The target is a DUF4358 domain-containing protein from a Clostridiales bacterium.

Target sequence: MKTTMKKVAAIVMVSAMALAMAACKKGAKKVSVDDFKKACEEVGLTVEDLGGGDGAKEQYEAKNADGSLEVTYVVAEKSDDAKKAFELSSKGTDSLEKLGADVKKSSGKLVVTMEDKIYAAAVYSGDMFLSISASADAEAVKTAKELASKLGI

Starting nanobody, numbered sequentially along the chain: QVQLQESGGGLVQAGGSLRLSCAASGSTSRIAYTGWYRQAPGKEREQVAGIFSGGLGLYADSVKGRFTISRDNDTVYLQMNSLKPEDTAVYYCAAPLRLLPYRPDGYLYWGQGTQVTVSS

This is the structural model for those sequences.
Amino acid sequence: MKTTMKKVAAIVMVSAMALAMAACKKGAKKVSVDDFKKACEEVGLTVEDLGGGDGAKEQYEAKNADGSLEVTYVVAEKSDDAKKAFELSSKGTDSLEKLGADVKKSSGKLVVTMEDKIYAAAVYSGDMFLSISASADAEAVKTAKELASKLGI
Amino acid sequence: QVQLQESGGGLVQAGGSLRLSCAASGSTSRIAYTGWYRQAPGKEREQVAGIFSGGLGLYADSVKGRFTISRDNDTVYLQMNSLKPEDTAVYYCAAPLRLLPYRPDGYLYWGQGTQVTVSS
């Protein structure tokens, strides 16, 4: 009885550690297409399916009426392309940081903020690339932060 | 596609002023940010100013108080006052369609550049 319960507990602990290790090796937490669509709709955005092409298997976009908030979700055809897009975005934020924006970077995730004027975030995980950008409108920035929270980024 | 055309460069004495223009044409409705960059001979290209579609301007420390970026429709301006010899460079404008794009090569547009020369 005790030996069987100890074996079950050990199996559960090993499985949890393996899931955590796999997530770290793939960059940020992966956001599913369904979770992406649901979160966008919860903040009042309509998701457009842009279809495959240009190195992507799937592309989705969501934006508000005046374009002050734009969101992109991509499933890349090649596994490295999401990482490359993230690395290029990461390089691009160096200029914004020199211009006074706050830039926070971690494995597979970056966030750019400047008060209520700018919120931008990019994440990649495996073949997924997701970005959120809001600028110049405090309500758009607030909505972008809410969306990022719902997506766990 | 988007095309960018710079104008307004030239030769000016130290302490003088120039106004650069960056006219955008083509599919411009999705331009979120326009930056002014410069490259002096033998140096890396650096950003000196940028403006968001809503009008927020950002500046490098080296030009704060001297340069002003502004927008009127599809034209972005860089007013350069109190020019120094160190401001001598080719000035470029560039417009990414998004702040954090998936395909940077397809979403980043550059002008041809305009020379600014500041004599001492």
């Amino acid at each position: 009885m005790k030996t069987t319960m100890k074996k079950v507990a050990a199996i559960v602990m090993v499985s949890a550690m393996a899931l955590a290790m796999a997530a770290c090796k793939k960059g940020a937490k992966k956001v599913s297409v369904d979770d992406f669509k649901k979160a966008c709709e919860e903040v009042g955005l309509t998701v457009e399916d842009l279809g495959g092409g240009d190195g992507a298997k799937e592309q989705y976009e969501a934006k508000n009426a005046d374009g002050s908030l734009e969101v992109t979700y991509v499933v890349a055809e090649k596994s490295d392309d999401a990482k490359k897009a993230f690395e290029l975005s990461s390089k691009g934020t160096d200029s914004l940081e020199k211009l006074g924006a706050d830039v926070k970077k971690s494995s597979g995730k970056l966030v750019v903020t400047m008060e209520d004027k700018i919120y931008a975030a990019a994440v990649y995980s495996g073949d997924m690339f997701l970005s959120i950008s809001a600028s110049a409108d405090a309500e758009a920035v607030k909505t972008a932060k809410e969306l990022a929270s719902k997506l766990g980024i | 596609q988007v095309q960018l055309q710079e104008s307004g460069g030239g030769l000016v004495q130290a302490g003088g002023s120039l106004r650069l223009s960056c006219a955008a044409s083509g599919s411009t409705s999705r331009i979120a940010y326009t930056g002014w960059y410069r490259q002096a001979p033998g140096k890396e290209r650096e950003q000196v100013a940028g403006i968001f579609s809503g009008g927020l301007g950002l500046y490098a420390d080296s030009v704060k108080g001297r340069f002003t970026i502004s927008r009127d429709n599809d034209t972005v301006y860089l007013q350069m006052n109190s020019l120094k010899p160190e401001d001598t460079a080719v000035y470029y404008c560039a417009a990414p369609l998004r702040l954090l794009p998936y395909r940077p090569d397809g979403y980043l547009y550059w002008g041809q550049g305009t020379q600014v020369t500041v004599s001492s």

All structures and binding changes described here are computed predictions, not laboratory measurements.

Step 1 tries tryptophan in place of Tyr59 (CDR2) and, in CDR3, lysine in place of Leu100 and isoleucine in place of Pro101; predicted binding drops. In the template, here the starting nanobody, Leu100 rests against target Ser89, Leu110 and Ala120 to Ala122, while Pro101's backbone hydrogen-bonds to Ser89. Tyr59 only grazes the target. The variant cannot be placed reliably. Burying a charge in a largely nonpolar patch may be costly, but no substitution is isolated.

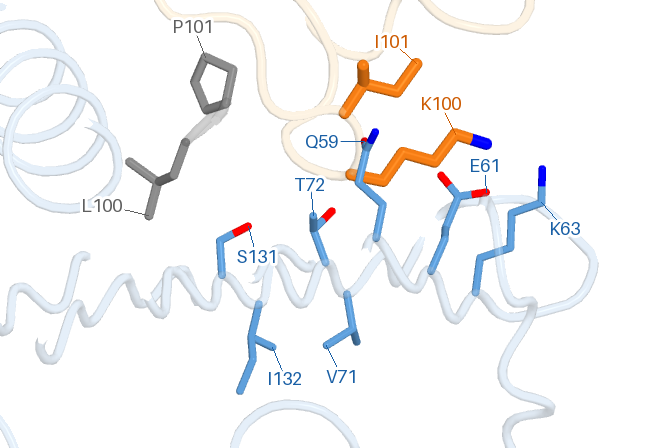
Lysine in place of Leu100 and isoleucine in place of Pro101, overlaid on the earlier pose near target Glu61, Thr72 and Ser131, with old side chains gray, new ones orange and target residues blue. Each close-up shows one of several predicted models, with close polar atoms joined by dashes; the text counts only contacts that most of the models share.

If arginine in place of Leu99 (CDR3) is tested, as in step 2, it should come out behind the template. The leucine lies against target Ser133, and the variant has no dependable pose. A long, charged side chain may fit poorly on this strand.

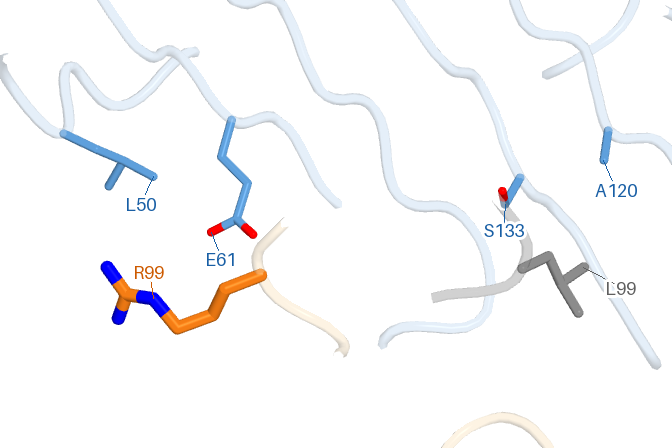
Arginine in place of Leu99, overlaid on the earlier pose near target Glu61, Ala120 and Ser133.

In step 3, introducing valine in place of Tyr59 and histidine in place of Leu99 lowers predicted affinity. The binding mode is again uncertain. Losing leucine's fit against target Ser133 would agree with step 2, although valine may contribute.

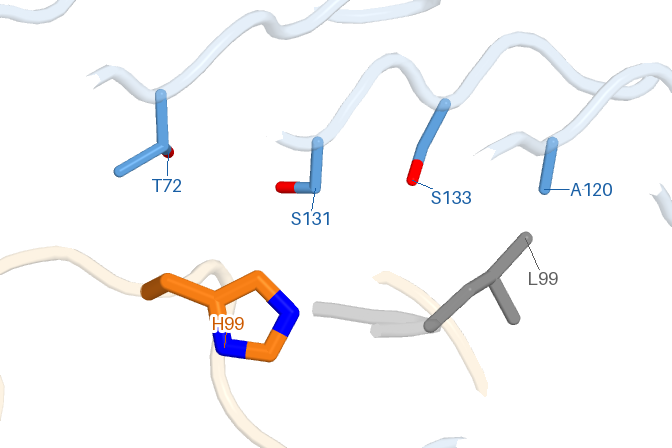
Histidine in place of Leu99, overlaid on the earlier pose near target Thr72, Ser131 and Ser133.

The step 4 variant, with tyrosine in place of Arg30 (CDR1), valine in place of Leu58 (CDR2) and glycine in place of Leu99, is dropped for weaker predicted binding. It removes a salt bridge to target Glu61, shortens a side chain touching target Leu99 and Met114, and strips away the one on Ser133. No reliable pose emerges, and these effects cannot be separated.

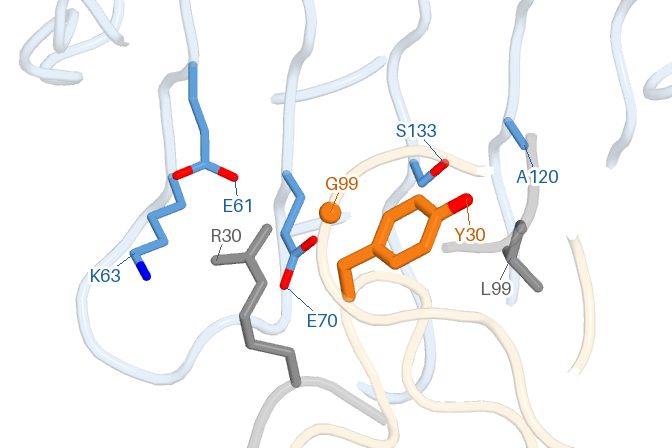
Tyrosine in place of Arg30 and glycine in place of Leu99, overlaid on the earlier pose near target Glu61, Lys63 and Ser133.

Between the template and the step 5 variant, with tyrosine in place of Phe52 and isoleucine in place of Leu58, the better predicted binder is the template. In CDR2, Phe52 meets target Ile118 and Ser135, and Leu58 meets target Leu99 and Met114. Even these conservative changes leave the pose unresolved, suggesting that the surface is sensitive to an added hydroxyl, altered branching or both.

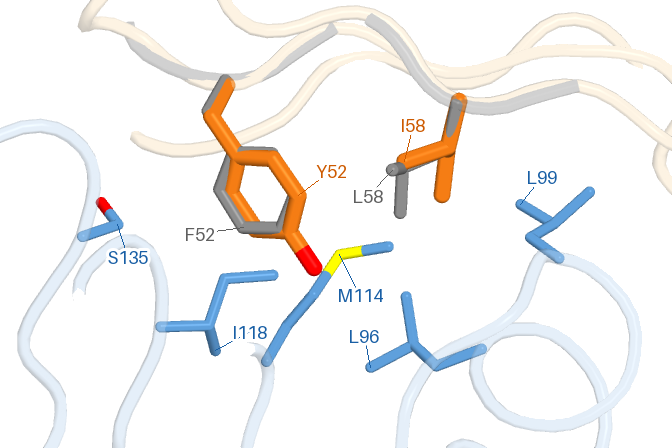
Tyrosine in place of Phe52 and isoleucine in place of Leu58, overlaid on the earlier pose near target Leu99, Met114 and Ile118.

Step 6 tries lysine in place of Ala32 (CDR1) and tryptophan in place of Tyr102 (CDR3); predicted binding rises, and both enter the template. Where alanine had no lasting contact, lysine forms a salt bridge with target Glu70. Tryptophan retains tyrosine's packing on target Val74, Ala76, Asp81, Ala85 and Phe129, while its hydrogen bond moves from the backbone of Gly55 to that of Asp54. Binder Arg103 gains a salt bridge to Asp81, and Pro101 loses its hydrogen bond. Either substitution could account for the gain.

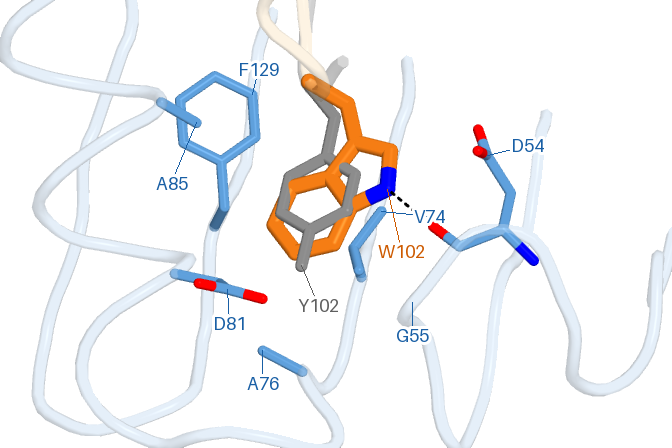
Tryptophan in place of Tyr102, with target Asp54, Val74, Ala85 and Phe129.

If lysine in place of Gly54 (CDR2) is tested, as in step 7, it should come out ahead of the template, and so it is adopted. Glycine only brushes target Ala136; lysine lies against it and pairs with Asp66 and Asp137. Charge matching with these acidic loops probably outweighs the loss of binder Arg103's recent salt bridge.

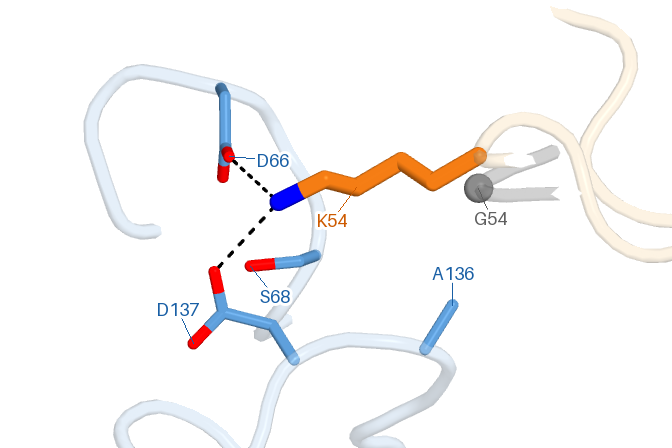
Lysine in place of Gly54, with target Asp66, Ala136 and Asp137.

In step 8, introducing asparagine in place of Leu56 (CDR2) and aspartate in place of Tyr107 (CDR3) lowers predicted affinity. Asparagine keeps none of leucine's contacts with target Lys117, Ile118 and Ala136, and binder Lys54 loses its link to Asp137. Position 107 has no stable contact either way, making lost nonpolar packing the likelier cause.

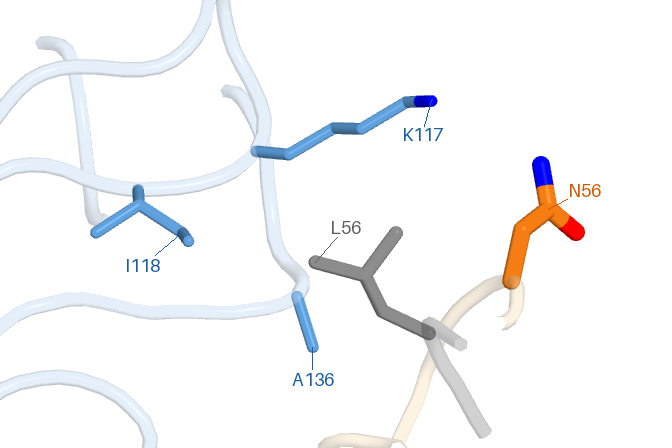
Asparagine in place of Leu56, with target Lys117, Ile118 and Ala136.

The step 9 variant, with proline in place of Tyr33 (CDR1) and serine in place of Arg98 (CDR3), is discarded for far weaker predicted binding. Tyrosine's packing on target Leu96 and arginine's salt bridges to Glu61 and Glu70 disappear. The pose shifts, and binder Lys32 also parts from Glu70. New CDR2 contacts apparently cannot compensate.

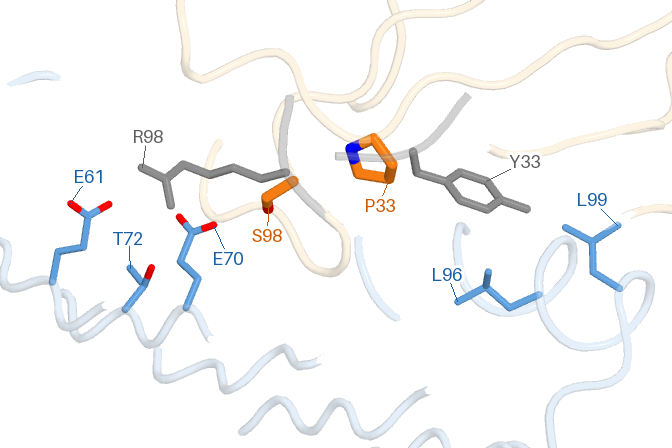
Proline in place of Tyr33 and serine in place of Arg98, with target Glu61, Glu70 and Leu96.

Between the template and the step 10 variant, with phenylalanine in place of Gly50 (CDR2), neither is predicted to bind better, so glycine stays. The ring turns a glancing contact with target Leu99 into packing on Ser95, Leu96 and Leu99. This helix evidently leaves room for bulk without rewarding it.

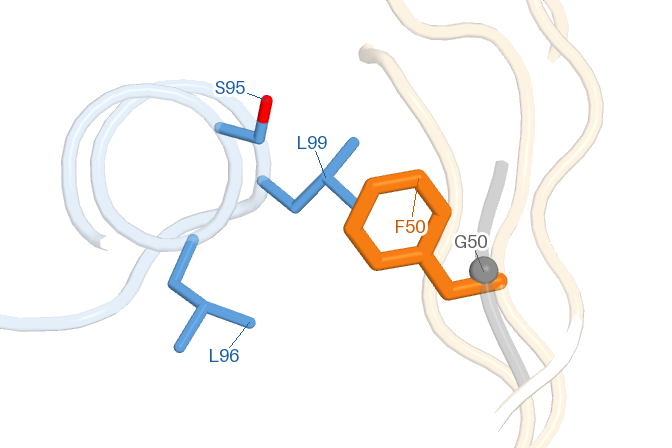
Phenylalanine in place of Gly50, with target Ser95, Leu96 and Leu99.

Step 11 tries glutamate in place of Phe52, histidine in place of Arg98 and, also in CDR3, lysine in place of Arg103; predicted binding drops sharply. Glutamate loses the packing on target Ile118, and histidine loses both glutamate salt bridges. These losses probably outweigh lysine's new salt bridge to target Asp54.

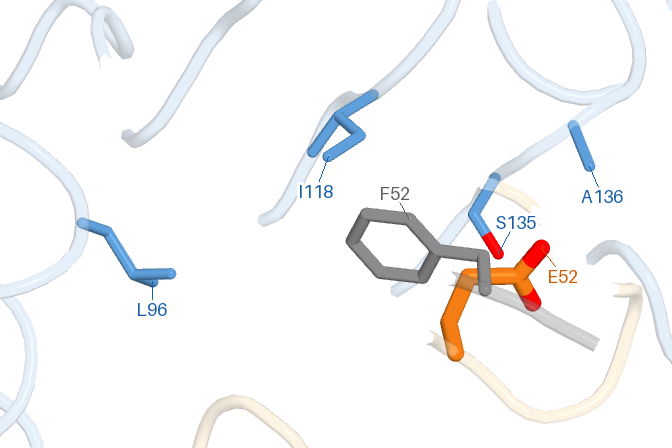
Glutamate in place of Phe52, with target Leu96, Ile118, Ser135 and Ala136.

If histidine in place of Pro96 (CDR3) is tested, as in step 12, it should come out far ahead of the template, which it therefore replaces. Neither residue makes a lasting target contact, so contacts do not explain the gain. Removing proline's backbone constraint might let the loop settle more favorably.

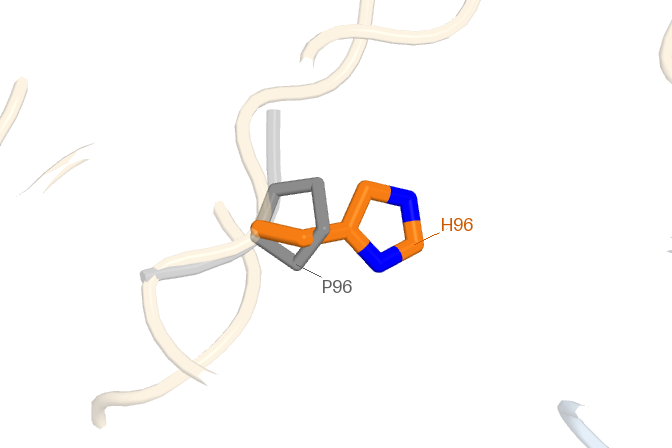
Histidine in place of Pro96, with no target residue close enough to be drawn.

In step 13, introducing glutamate in place of Leu56 lowers predicted affinity. Despite its opposite charge, glutamate only skims target Lys117, and the packing on Ile118 and Ala136 is lost. Together with step 8, this suggests that the site prefers a nonpolar side chain.

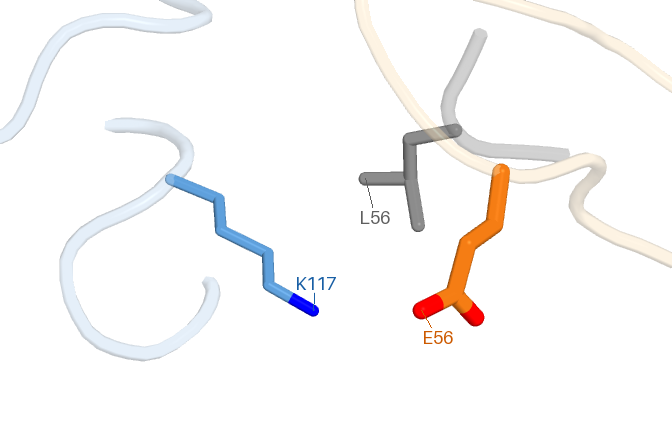
Glutamate in place of Leu56 near target Lys117, with the old binder overlaid on the new pose.

The step 14 variant, with serine in place of Arg30, arginine in place of Ser53 (CDR2) and serine in place of Pro104 (CDR3), is kept for stronger predicted binding. Arg30 no longer engages the target in the template, nor does its replacement, and position 104 stays marginal to target Leu88. Arg53 adds a hydrogen bond, absent with serine, to the backbone of target Asp66. Framework Tyr37 and Gln47 gain contacts with target Ser95 and Lys98, respectively, while some packing elsewhere is lost. Arg53 is a plausible contributor but is not tested alone.

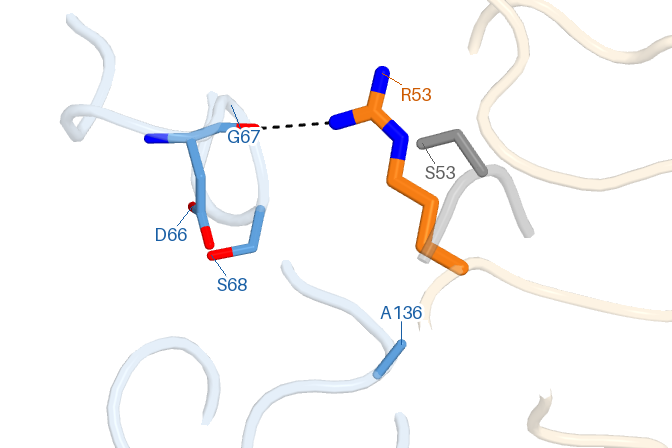
Arginine in place of Ser53, with target Asp66, Gly67, Ser68 and Ala136.

Between the template and the step 15 variant, with asparagine in place of Arg98, the better predicted binder is the template. Short, neutral asparagine scarcely reaches target Glu70 and forms neither salt bridge; two framework hydrogen bonds to Ser95 also vanish. This single substitution supports the inference from steps 9 and 11 that arginine's reach and charge matter.

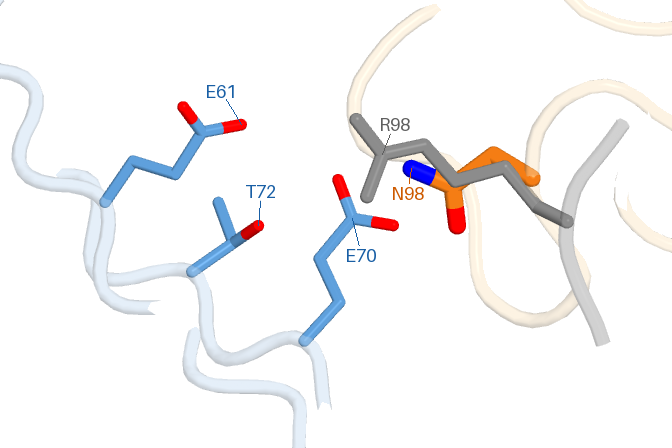
Asparagine in place of Arg98, with target Glu61, Glu70 and Thr72.

The best design overall comes from step 14. It has a confidently modelled interface and is predicted to bind far better than the start, carrying the substitutions Ser30, Lys32, Arg53, Lys54, His96, Trp102 and Ser104.

Final sequence: QVQLQESGGGLVQAGGSLRLSCAASGSTSSIKYTGWYRQAPGKEREQVAGIFRKGLGLYADSVKGRFTISRDNDTVYLQMNSLKPEDTAVYYCAAHLRLLPWRSDGYLYWGQGTQVTVSS

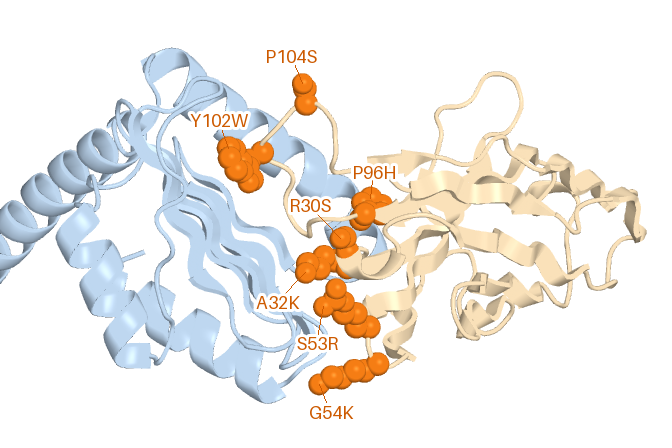
The final complex, with the target pale blue, the binder pale orange and side chains that differ from the start as orange spheres.

Against this target, the predictions favor long, positive side chains facing its acidic residues: binder Arg98 at Glu61 and Glu70, Lys54 at Asp66 and Asp137 and, less certainly, Lys32 at Glu70. They also favor nonpolar packing, with binder Phe52 and Leu58 on the patch around target Leu99, Met114 and Ile118, Leu56 against Lys117 and Ala136, Leu99 and Leu100 near Ser133 and Ala120, and Trp102 on Val74 and Phe129. Histidine is strongly preferred to proline at binder position 96, despite making no steady contact. The changes to avoid are short or neutral replacements for Arg98, polar or charged residues at position 56 and replacement of binder Leu99. Substitutions at 52, 58 and 100 look risky, though each is tried only in combination, and an aromatic ring at 50 brings no predicted benefit.